# A minibinder at the cysteine motif of a glutaredoxin domain

A tryptophan, set with a proline between two cysteines, is the landmark of this site on the glutaredoxin domain-containing protein from Negativicutes. Loops bearing hydrophobic and acidic side chains surround it, and a 78-residue minibinder meets this surface with its helices 1 and 3.

Target sequence: MVKVYSITVCPWCEKVKRYLKYRGIPYEEHNIEHDPAALEECRRISGDTIVPVTTADGKEYALSYDREKLDKILGITA

Starting binder: SGEEREFAEAIEEIKREMLRLLSPEHHRSAEEFLERLKRGEGAVTFRFEGREYIVPSNMAEVQKFMFEFRRHVAELRR

The two are predicted to dock like this:
Amino acid sequence: MVKVYSITVCPWCEKVKRYLKYRGIPYEEHNIEHDPAALEECRRISGDTIVPVTTADGKEYALSYDREKLDKILGITA
Amino acid sequence: SGEEREFAEAIEEIKREMLRLLSPEHHRSAEEFLERLKRGEGAVTFRFEGREYIVPSNMAEVQKFMFEFRRHVAELRR
């Protein structure tokens, strides 16, 4: 299951979610502001609290809105 | 450019939220901070209630700032 770590009022989080929806990829959104477990997961995966963080396997991740990295971690080819 | 316009629109969304969180006496300094970020002039400083935030002019760092800023405001309201 693809996960997106986000915060409230996060324009680049919205861009990621819109892209995933456009590609038909189901995902779970985890807001790190109100969920201590999500915050810890975000820090463990990315090393920081910069959002959005998108991951499919909890190891590889895309930071912010990076289409090339998103495609790579999601297995999307041009 | 389309990227510059998209960034500027995102900053306006952030501005509405930041102003909603702040008492009116802080609105001018917040607006100045956000306008400088929108112009892309390197890292911009915002000082609020004893903390200094130095924020690079990119949306990832702005969103990280909003995460930290919202928590700070919540602490002050307790």

All structures and binding outcomes here are computed predictions, and none comes from an assay. Each step makes one replacement in the incumbent, the best binder design so far.

## Helix 3 and the target's isoleucines

What follows from E to Y at position 61, in helix 3? Computed binding goes up sharply, and the variant becomes the incumbent. The glutamate only grazes target I50, whereas the tyrosine packs against it. An aromatic ring probably covers this hydrophobic loop residue better than a charged side chain can.

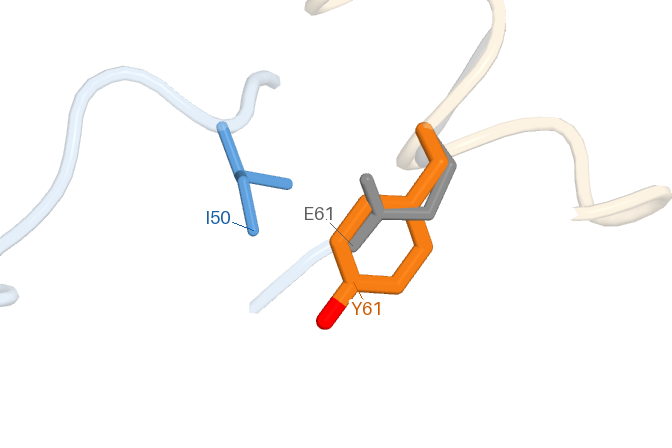
E to Y at position 61 beside target I50, with the old side chain in gray, the new one in orange and the target in blue. These views use one predicted model apiece and draw its polar contacts as dashes; some don't hold up in repeat predictions, and the text doesn't count them.

How does M to W at position 66, also in helix 3, fare? The predicted effect is strongly negative, so M66 stays. The methionine makes only glancing contact with target I7, and with tryptophan the binder has no reliable placement on the target. Light contact need not mean spare room, and the rigid indole may not fit where a flexible chain does.

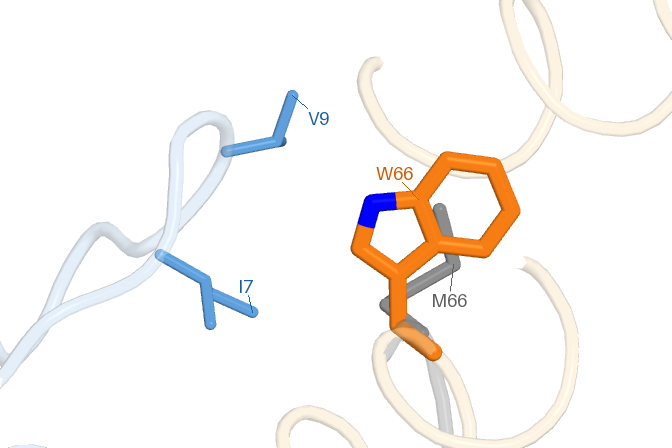
M to W at position 66, with target I7 and V9.

## Helix 1 beside the cysteine motif

What does E to R at position 17, in helix 1, do? It is predicted to diminish binding greatly, and E17 is kept. The glutamate rests against target V9, while the arginine variant yields no trustworthy complex. Either the added length or the reversed charge could be responsible, and the V9 contact alone does not tell which.

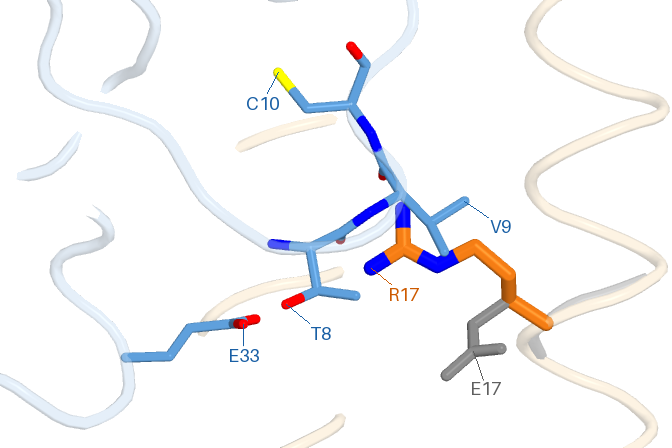
E to R at position 17, laid onto the earlier design's pose, with target T8, V9, C10 and E33.

And I to L at position 14, one turn earlier? The variant is expected to be a much weaker binder and is set aside. The isoleucine sits against target P11, between the cysteines, but with leucine the binding arrangement becomes uncertain. Since both residues are hydrophobic and equal in size, the location of the branch probably matters, either against the proline or within the binder.

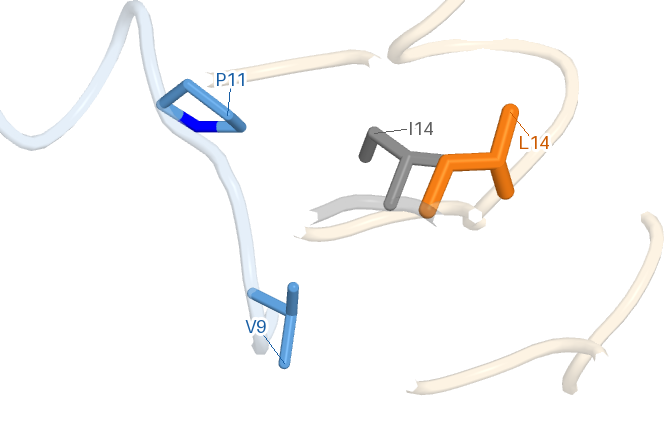
I to L at position 14, laid onto the earlier design's pose, with target V9 and P11.

## Around target I50 and W12

What comes of K to P at position 64, in helix 3? Computed binding goes down steeply, and the lysine remains. It forms a salt bridge with target D48 and lies against target I50, whereas the proline variant cannot be placed with confidence. Proline has no charge to offer and lacks the backbone NH that a helix uses, so it may also distort helix 3.

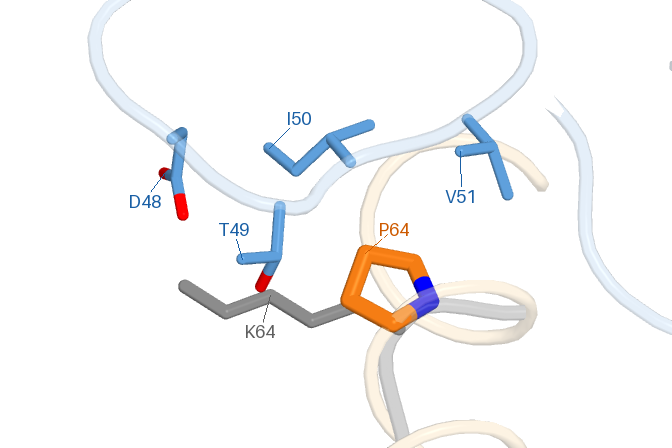
K to P at position 64, laid onto the earlier design's pose, with target D48, T49, I50 and V51.

How does the design respond to A to Y at position 10, in helix 1? The replacement is computed to be highly unfavorable, so A10 stays. The alanine's methyl group nestles against target P11 and W12, and no dependable complex emerges with tyrosine. The helix likely runs too close to those rings to admit a large side chain.

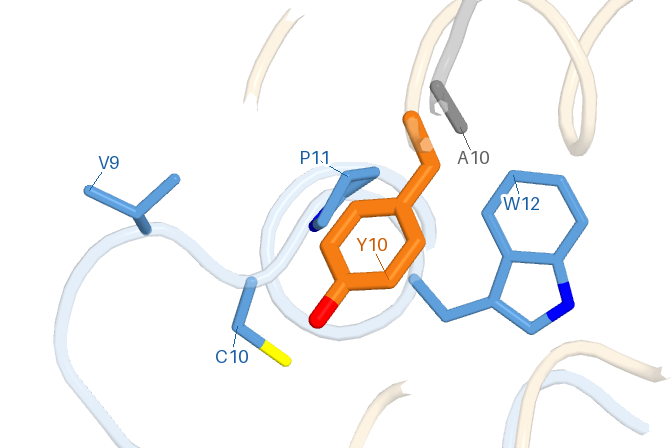
A to Y at position 10, laid onto the earlier design's pose, with target V9, C10, P11 and W12.

What happens with Y to V at position 61, back in helix 3? The predicted effect is large and negative, and Y61 carries forward. The tyrosine's packing against target I50 is lost, as valine keeps no consistent contact with the target. Binder R71 also comes near the like-charged target R43. Hydrophobic character alone seems insufficient here, because the side chain must also reach I50.

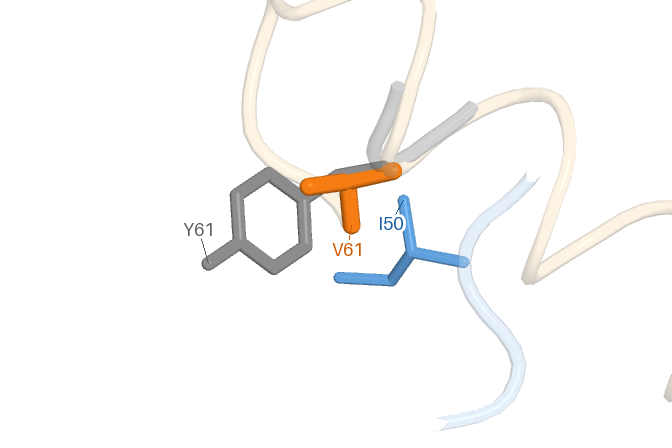
Y to V at position 61, with target I50.

## The loops around the site

Where does R to K at position 70, further along helix 3, lead? It is predicted to boost binding greatly, and K70 joins Y61 in the incumbent. Like the arginine, the lysine hydrogen-bonds to the backbone of target T8 and both packs and forms a salt bridge with target E33. Elsewhere, binder M59 loses contact with target P11, and binder R71 approaches target R43. These contacts do not explain the gain, though the smaller ammonium group may fit its partners more easily.

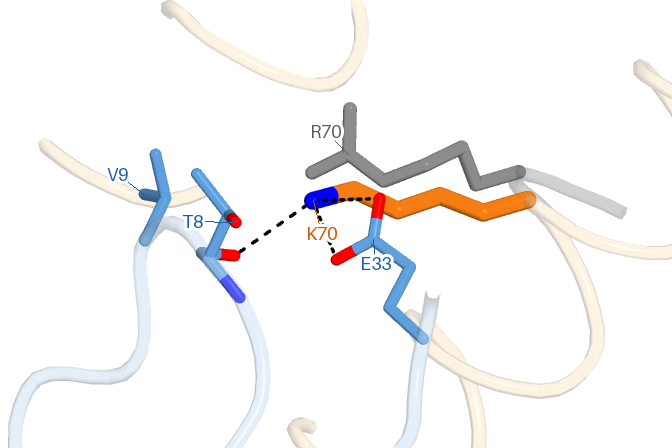
R to K at position 70, with target T8, V9 and E33.

What is the effect of A to Y at position 60, in helix 3? Computed binding goes down by a wide margin, so A60 is retained. The alanine just brushes target I50 and S64, while the tyrosine packs against both and against target L63. However, binder Y61 loses target I50, binder Q63 loses target P11, and binder F67 loses target E33. The new ring appears to gain its contacts by displacing the rest of the helix.

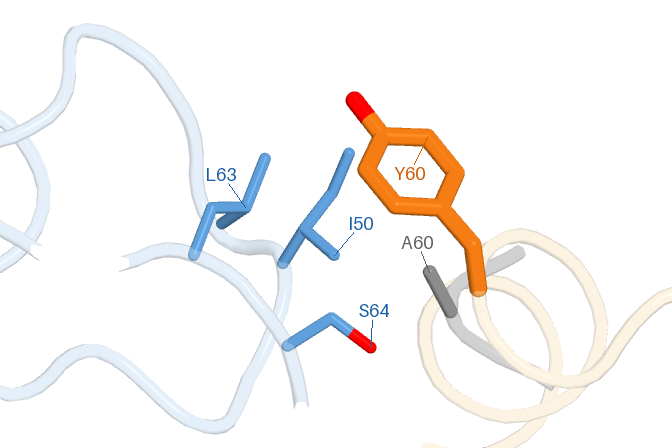
A to Y at position 60, with target I50, L63 and S64.

How does E to Q at position 17, in helix 1, turn out? The variant is expected to be a weaker binder, and the incumbent stands. Glutamine keeps the glutamate's contact with target V9, while binder E13 shifts from target P11 to V9. Together with the larger loss for arginine, this suggests a preference for negative charge, although no salt bridge to the target accounts for it.

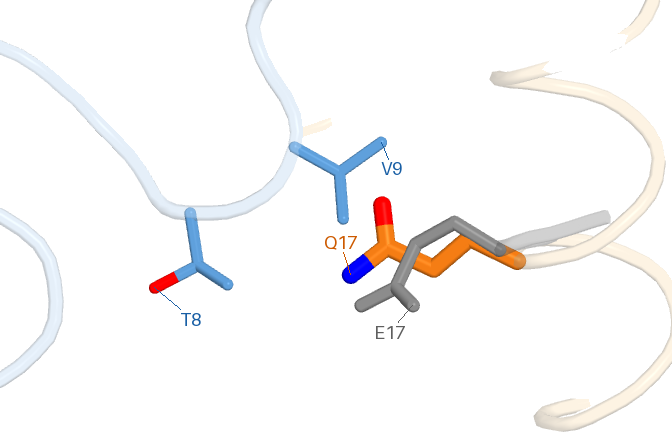
E to Q at position 17, with target T8 and V9.

## The target-facing side of helix 3

What does F to H at position 67 bring? The replacement is computed to be very unfavorable, and F67 stays. The phenylalanine lies in a largely hydrophobic patch formed by target I7, I32, E33, L39 and T49. With histidine, the binder's position on the target is unresolved. The smaller, more polar ring is probably a poor match for that patch.

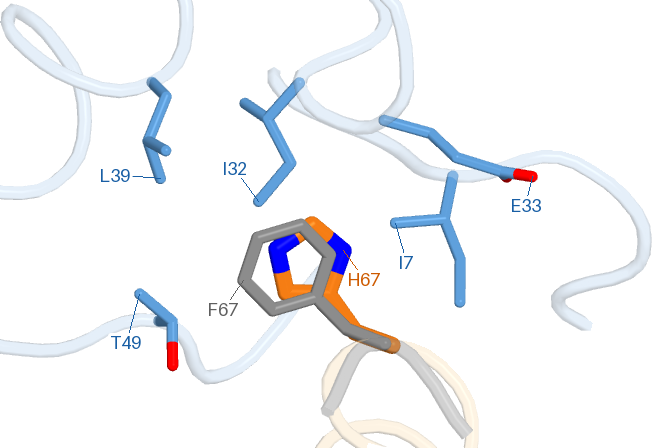
F to H at position 67, laid onto the earlier design's pose, with target I7, I32, E33, L39 and T49.

What about E to F at position 68, next door? The predicted effect is negative, so E68 remains. The ring turns a marginal contact with target T49 into real packing, and binder R71 is no longer close to target R43, but binder K70 stops packing against target E33. That loss, or the cost of leaving a hydrophobic ring partly exposed, may outweigh the gains.

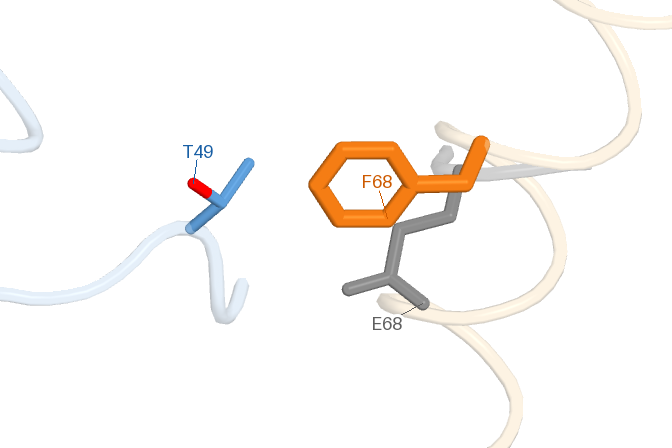
E to F at position 68, with target T49.

How does Q to W at position 63 compare with the incumbent? It is predicted to diminish binding severely and is not kept. The glutamine fits against target C10, P11 and W12 and hydrogen-bonds to the backbone of target W12 and V51. The tryptophan variant has no convincing bound arrangement. An amide can both donate and accept hydrogen bonds, a pairing the bulky indole presumably cannot reproduce.

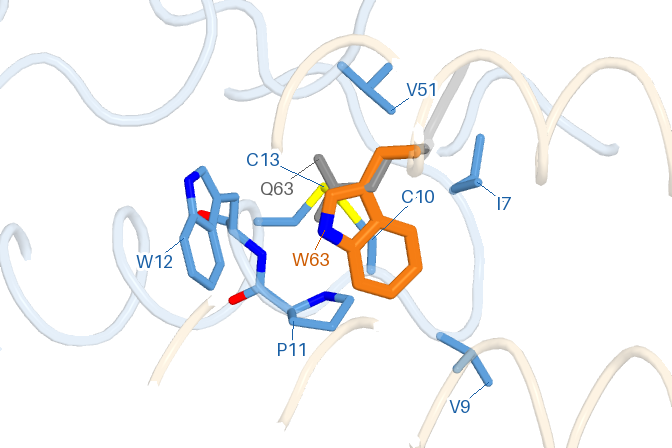
Q to W at position 63, laid onto the earlier design's pose, with target residues including C10, P11, W12 and V51.

What results from F to N at position 67? The variant is expected to be a far weaker binder, leaving the incumbent unchanged. Where phenylalanine spans the patch around target I7, I32 and L39, asparagine gives no reliably modelled complex. As with histidine, the likely cause is too much polarity and too little nonpolar surface.

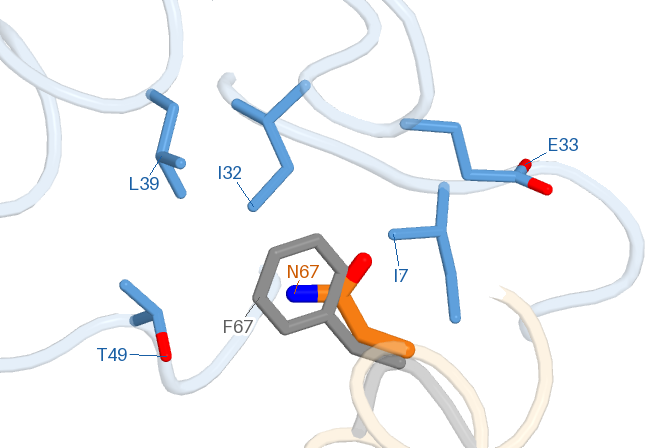
F to N at position 67, laid onto the earlier design's pose, with target I7, I32, E33, L39 and T49.

And K to N at position 70? Computed binding goes down, and K70 is kept. Asparagine makes a hydrogen bond to target E33, but gives up the lysine's salt bridge and packing there, along with the bond to the backbone of target T8. Engaging both partners seems to take a long, positively charged side chain.

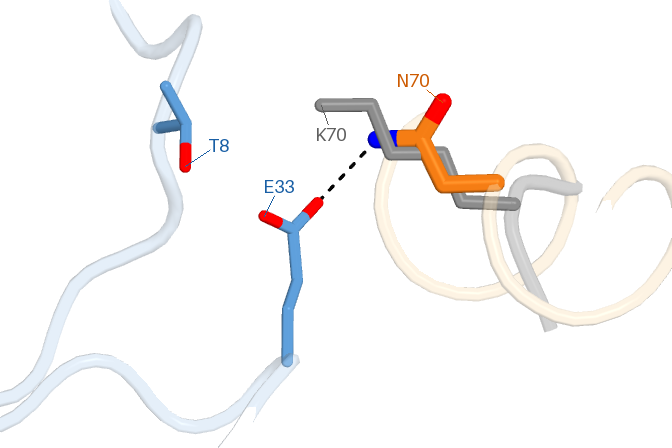
K to N at position 70, with target T8 and E33.

How does F to V at position 67 fare? It is computed to be strongly unfavorable, so the phenylalanine stays. Valine still touches target I7 and I32 and picks up V51, but no longer reaches target E33, L39 or T49. Binder Q63 also loses its packing with target P11, and binder E17 comes near the like-charged target E33. Valine's chemistry probably suits the patch, but it appears too small to fill it.

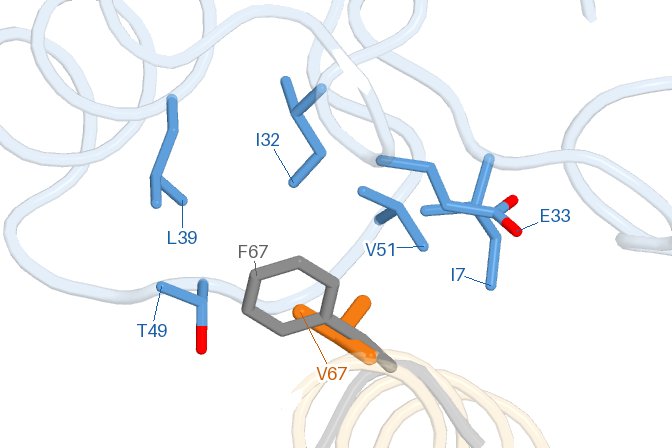
F to V at position 67, with target I7, I32, E33, L39, T49 and V51.

## The whole interface

The best design carries E to Y at position 61 and R to K at position 70, and is expected to be a much stronger binder than the starting design.

Final binder: SGEEREFAEAIEEIKREMLRLLSPEHHRSAEEFLERLKRGEGAVTFRFEGREYIVPSNMAYVQKFMFEFKRHVAELRR

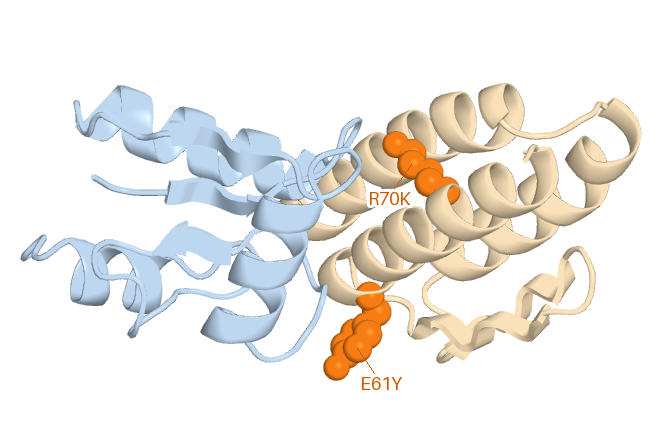
The final complex, with the target in pale blue, the binder in pale orange and the changed side chains, Y61 and K70, as orange spheres.

The predictions favor an interface carried mainly by binder helix 3. It offers a large nonpolar ring, F67, to the patch around target I7, I32 and L39, and an amide, Q63, to the backbone of target W12 and V51. Binder Y61 has the reach to cover target I50. Lysines at positions 64 and 70 pair with target D48 and E33, with lysine preferred over both arginine and asparagine at 70.

On helix 1, the predictions favor a small A10 against target P11 and W12, isoleucine over leucine at position 14, and glutamate at 17 beside target V9. They disfavor bulky aromatics at binder positions 10, 60, 63, 66 and 68, proline at 64, and small or polar side chains at 67. They also warn against adding a contact at the expense of those already in place.